Designing a minibinder against a Mycolicibacterium helix-turn-helix protein

The site on this helix-turn-helix domain protein from Mycolicibacterium poses an awkward chemical problem. It offers little hydrophobic surface to bury, and is rich in flexible arginines and small polar groups whose hydrogen bonds a binder must win away from water.

The target sequence is: MENTRVDEAAAYFADRLRTLMGGHLAVQPRTGRQRRVTPLSVHRMLQVEHPDLKLSQTQWYRYCNGVASPRLNEVCAVADIFGVTPSYFVRDTHPH

The starting design, an 88-residue helical minibinder, is: SLEELAEQVNALFVQLLPFLDSKDKKIRKQAEKFDKQLHKLQEEIEDLIEEADDPSASPAEVRRKFRRLQRKFRRIKRDVERFMREAQ

Computed backbone of the complex, before any changes:
């Protein structure tokens, strides 16, 4: 059975991630090089920088495609990779 | 281009996702085999992208490897699409 339901939070995370990847914001602090960012390269960085997540490539690609919501600690790890706050990936429902 | 091929591989992966969650063990196991093939192909495409960015890279060799990956993808895509038709 095919599950085509898309969670609004999952879609938002995927869209914000795509924007960061398209803008080339993941500059590698260690090397100083601007590298082309791909879903696979982000997964490799997550495995190096946050090995405790034990995040499979399959599950990561679900997040990238907006078909599953990442856990909060996973959102924080991705935010750390890109040098943004976790709130970047979470829709702000408060008008301030 | 290599980037377009990567996008096509991702699109096929998205189509495969519901079958990875199938309650039918036979379908799920076959989908897992295709999932492995797509992951390997994604890695090969990424490796070739990095090779193509190297100033010392041979353009002819990169093109040859690209054509090989395109053929591999077409074969996998055909097999996955057949699988999906039979599983519905």
């Amino acid at each position: 059975m095919e599950n085509t339901r898309v969670d609004e939070a999952a879609a938002y995370f995927a869209d914000r991630l795509r924007t960061l990847m398209g803008g080339h914001l993941a500059v590698q602090p260690r090397t100083g090089r601007q590298r082309r960012v791909t879903p696979l390269s982000v997964h490799r960085m997550l495995q190096v920088e946050h090995p405790d997540l034990k995040l499979s490539q399959t599950q990561w690609y679900r997040y990238c495609n907006g078909v599953a919501s990442p856990r909060l600690n996973e959102v924080c790890a991705v935010a750390d990779i890109f040098g943004v706050t976790p709130s970047y990936f979470v829709r702000d429902t408060h008008p301030h | 281009s290599l980037e377009e091929l990567a996008e096509q591989v991702n699109a096929l992966f998205v189509q495969l996702l519901p079958f990875l969650d199938s309650k039918d063990k036979k379908i799920r196991k076959q989908a897992e085999k295709f999932d492995k093939q797509l992951h390997k192909l994604q890695e090969e495409i990424e490796d070739l992208i990095e090779e193509a960015d190297d100033p010392s890279a041979s353009p002819a060799e990169v093109r040859r490897k690209f054509r090989r990956l395109q053929r591999k993808f077409r074969r996998i895509k055909r097999d996955v699409e057949r699988f999906m038709r039979e599983a519905q």

All structures and effects here come from comparing predicted interfaces, and none is measured.

The binder initially presents two helices. The first lies against target T58, Y61, R62, N65 and V67, while the second runs past T58, Q57 and Y61 toward L40, R44 and T38. Each trial mutates the best design so far, called the reference, and is compared with it.

1. P18A, L20R and D35Y together are strongly disfavored by the calculation. In the reference, binder D35 hydrogen-bonds to target T58, while P18 grazes target N3 and L20 grazes T58 and R62. The variant has no reliable placement on the target. A bulky tyrosine might crowd T58, or the new arginine might repel R62, but these effects cannot be separated.

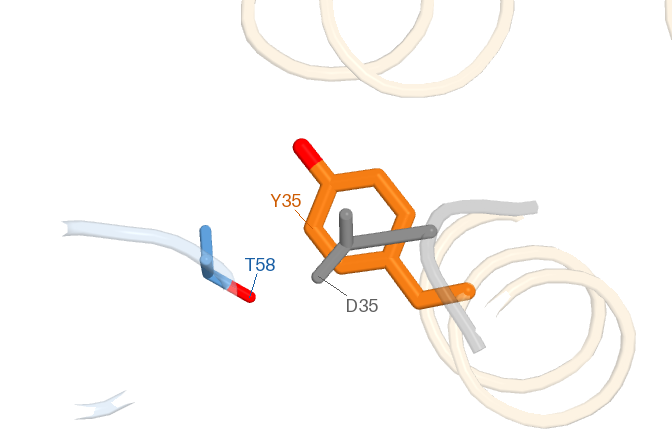
D35Y beside target T58, with the old side chain gray, the new one orange and target residues blue. In every panel, a dashed line is a polar contact in that particular model; only those that persist from model to model count as bonds in the text.

2. With H39K, E43D and E46L, predicted affinity is much lower. All three sit on the second helix: H39 hydrogen-bonds to target Q57 and T58, E43 rests against L40, and E46 hydrogen-bonds to T38 while touching L40. Leucine cannot make that last bond, and lysine brings positive charge to an already basic surface. No dependable complex emerges to show which matters more.

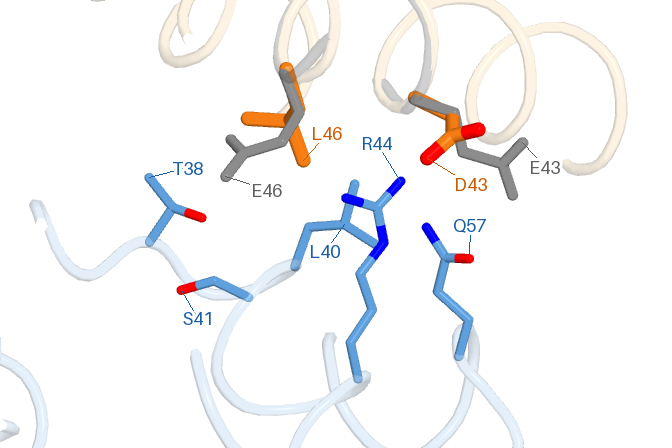
E46L and E43D, overlaid on the earlier pose, near target T38, L40, S41, R44 and Q57.

3. E46W alone makes the modelled interaction far weaker. The glutamate's hydrogen bond to target T38 and its packing against T38 and L40 give way to an uncertain pose. Presumably a rigid indole is too large here, and it cannot accept a hydrogen bond.

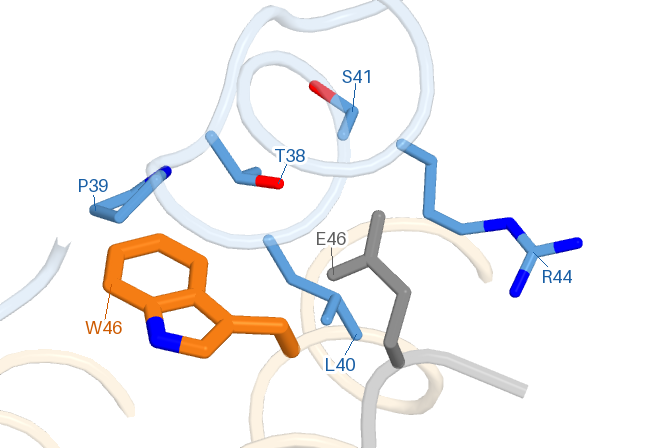
E46W among target T38, P39, L40, S41 and R44.

4. N10T with D47L is heavily disfavored by the calculation, and the binder no longer docks convincingly. Binder N10, on the first helix, had hydrogen-bonded to target N65, and D47, on the second, had formed a salt bridge with R44. Threonine may be too short to reach N65, and leucine has no charge to offer; either could contribute.

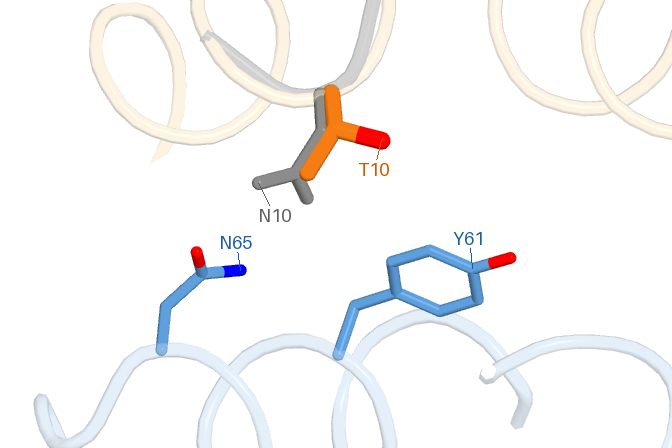
N10T, overlaid on the earlier pose, near target Y61 and N65.

5. For H39L by itself, predicted affinity is sharply lower. The histidine had packed against target Q57 and hydrogen-bonded to both Q57 and T58. Leucine keeps some bulk but no polar atoms in its side chain, and the pose becomes unreliable, suggesting that those bonds help locate the helix.

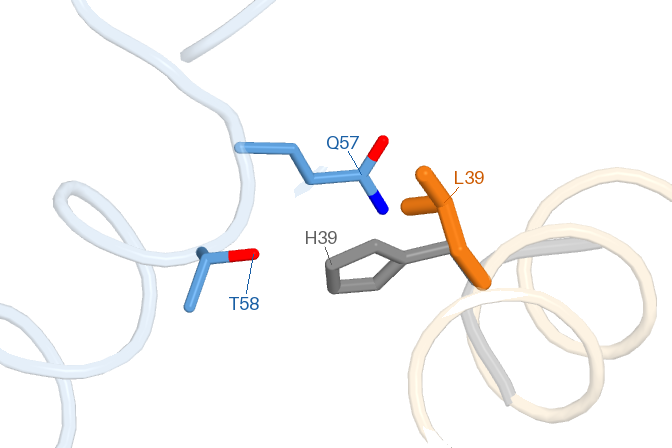
H39L, overlaid on the earlier pose, beside target Q57 and T58.

6. The modelled interaction gets much weaker with H39Y and E43Q. Again there is no trustworthy arrangement to replace the contacts of H39 with target Q57 and T58, or of E43 with L40. Tyrosine can hydrogen-bond, but much farther from the backbone. All the replacements at 39 fit a need for histidine's particular geometry, although only leucine is tested alone.

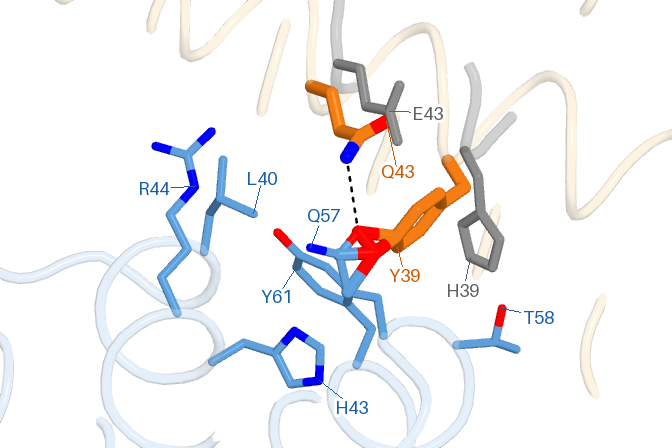
H39Y and E43Q with target L40, H43, R44, Q57, T58 and Y61.

7. Combining F13H with Q88A gives far lower predicted affinity and no settled pose. F13, on the first helix, had packed against target T58 and Y61, whereas the terminal Q88 has no lasting target contact. The smaller, more polar ring at 13 is the likelier cause, though it is not isolated.

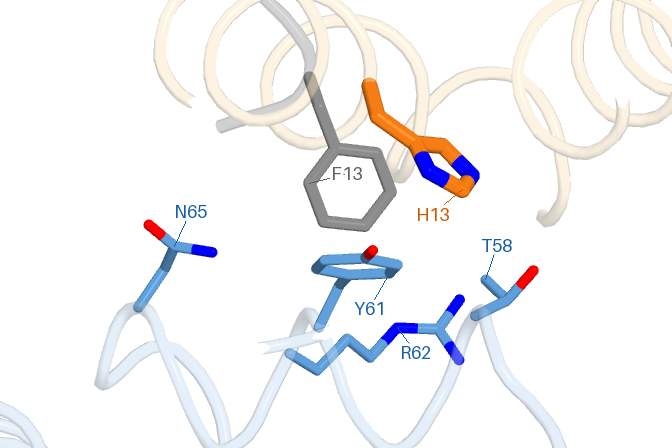
F13H facing target T58, Y61, R62 and N65.

8. F13I with I49F is also strongly disfavored by the calculation. The packing of F13 on target T58 and Y61 is lost to an uncertain placement; I49, on the second helix, had no steady contact to lose. Histidine retains a ring and isoleucine retains hydrophobicity, so position 13 may need both, with the caveat that each comes with a second mutation.

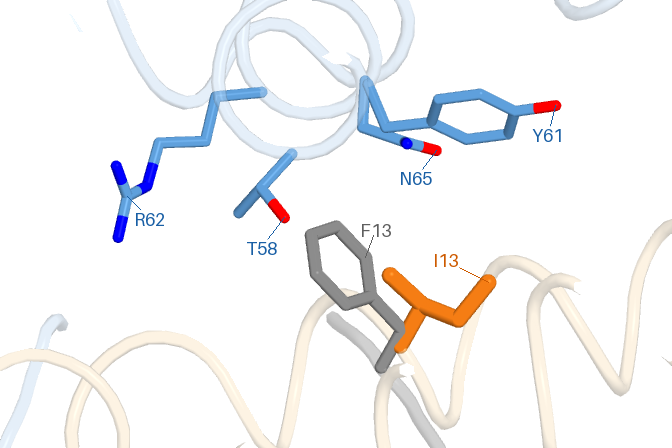
F13I facing target T58, Y61, R62 and N65.

9. With D47S and I49L, the modelled interaction gets stronger, and this variant becomes the reference. Serine gives up the salt bridge to target R44 and makes no steady contact, while leucine newly packs against R35. The aliphatic stem of an arginine is a reasonable partner for leucine, which also suits a helix better than isoleucine. That could explain the gain, but neither mutation is tested separately.

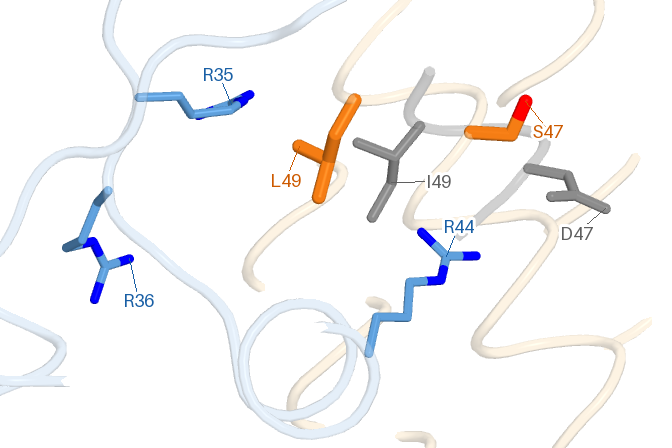
I49L and D47S near target R35, R36 and R44.

10. D21E makes predicted affinity much lower. Binder D21, on the first helix, forms a salt bridge with target R62, and the glutamate variant finds no reliable pose. Since the charge is unchanged, the extra methylene probably misplaces the carboxylate.

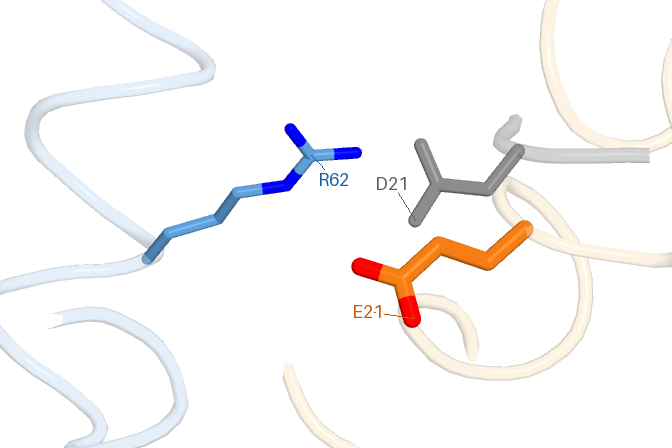
D21E beside target R62.

11. L17T, D35I and E46Q together leave the modelled interaction far weaker. L17 had packed against target R62 and V67, and threonine holds neither. I35 only brushes T58, where aspartate had hydrogen-bonded. Q46 keeps the bond to T38 and the packing on L40, but not the packing on T38. Binder E50 gains a salt bridge with R44, evidently too little to compensate.

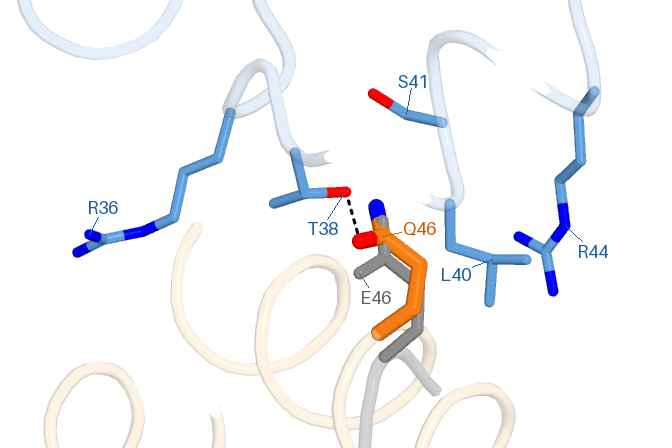
E46Q among target R36, T38, L40, S41 and R44.

12. E43N is favored by the calculation and is carried into a new reference. Asparagine keeps the glutamate's packing against target L40 and adds a hydrogen bond to R44. The salt bridge from binder E50 to R44, present at the start but absent from the previous reference, also returns. Although a negative charge is removed, the shorter amide seems to fit better between L40 and R44.

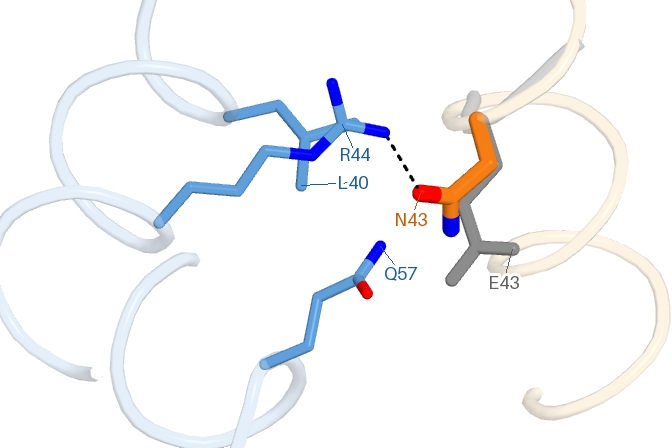
E43N with target L40, R44 and Q57.

13. Predicted affinity is higher with L17D, L38I and L49M, and all three enter the reference. D17 gives up leucine's contact with target V67 but still packs against R62 and now forms a salt bridge with it. Binder F13 also gains contact with R62. Position 38 stays away from the target, and M49 only skims R35 and T38, as L49 does in the preceding reference. The new charge pair is the most plausible, though unproven, source of the gain, and threonine could not have supplied it.

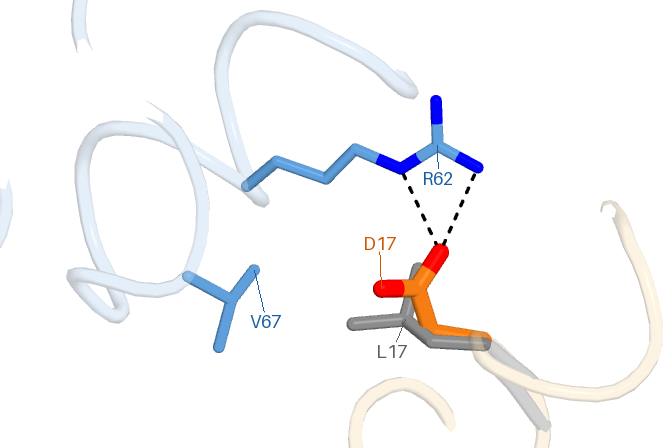
L17D beside target R62 and V67.

14. D35I with E46Q leaves predicted affinity essentially unchanged, so the reference stands. I35 loses the hydrogen bond to target T58 and hardly touches it; Q46 keeps its bond to T38 but stops packing on R44. Elsewhere, binder H39 gains a bond to Q57, while F13 and D21 lose their contacts with R62. Tolerance of this pair points to L17T as the problem in trial 11, although the reference has since changed.

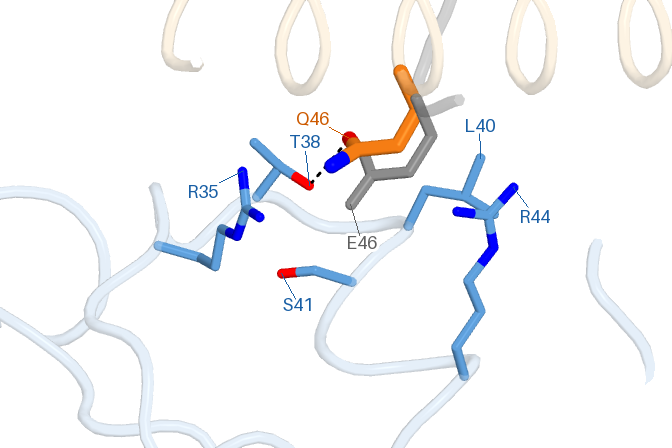
E46Q among target R35, T38, L40, S41 and R44.

15. E44Q, E46Q and S47D are, together, neutral in the calculation and are not kept. Binder position 44 has no steady contact before or after, and Q46 still hydrogen-bonds to target T38 while packing on L40 and R44. D47 restores its salt bridge with R44 without a net benefit, perhaps because binder N43 and E50 already serve that arginine.

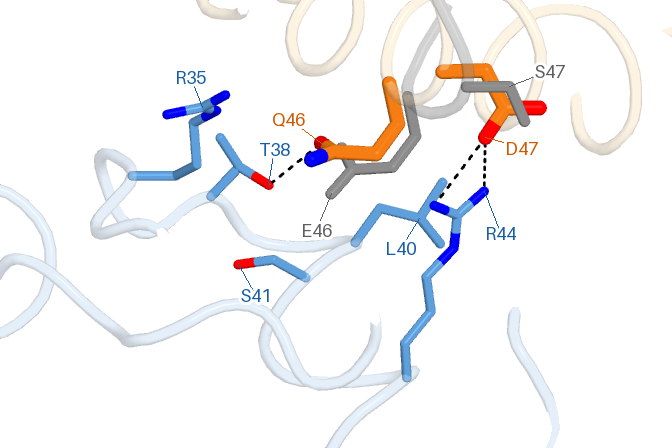
E46Q and S47D near target R35, T38, L40, S41 and R44.

16. With E46Q alone, the modelled interaction stays about the same, and glutamate is retained. Glutamine preserves the hydrogen bond to target T38 and the packing on L40, while losing the packing on T38 and R44. Set against tryptophan, this suggests that shape and hydrogen bonding matter more here than charge.

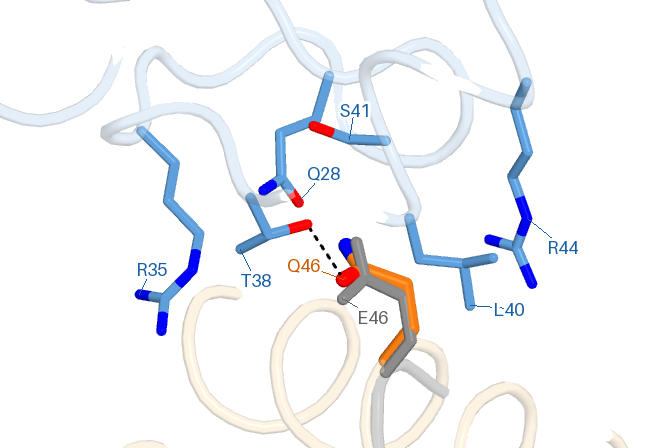
E46Q among target Q28, R35, T38, L40, S41 and R44.

The best design is that of trial 13, which carries L17D, L38I, E43N, D47S and I49M relative to the start. Its predicted affinity is much higher, and its interface is confidently modelled.

The final sequence is: SLEELAEQVNALFVQLDPFLDSKDKKIRKQAEKFDKQIHKLQNEIESLMEEADDPSASPAEVRRKFRRLQRKFRRIKRDVERFMREAQ

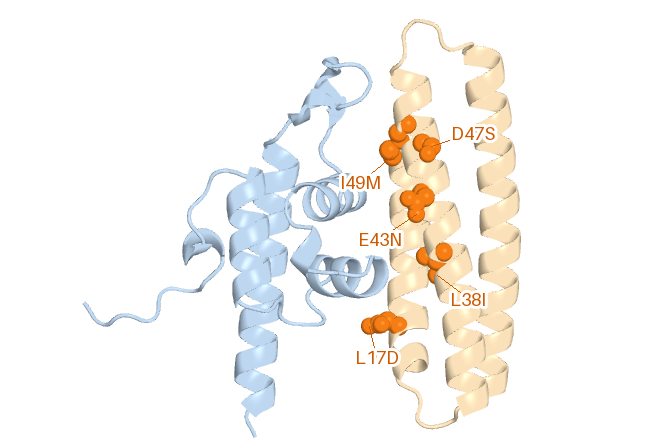
The final complex, with the target pale blue, the binder pale orange and side chains that differ from the start as orange spheres.

The predictions favor a largely polar binder with closely matched side-chain lengths. On the first helix, they favor phenylalanine at 13 against target T58, Y61 and R62, with aspartates at 17 and 21 pairing with R62. On the second, they favor histidine at 39 against Q57 and T58, asparagine at 43 reaching L40, R44 and Q57, and glutamate or glutamine at 46 for T38.

Binder N10 with target N65, Q42 with Q57 and Y61, and E50 with R44 support this core, though none is tested alone. Untested peripheral salt bridges join binder E3 to target R36 and D54 to R30. Positions 35 and 47 appear more forgiving, and the improved designs carry leucine or methionine at 49.

The clearest things to avoid are leucine at 39, tryptophan at 46 and glutamate at 21; replacing F13 and placing threonine at 17 also look unfavorable. Despite all these arginines, the predictions appear to reward the placement of an acid more than the mere addition of negative charge.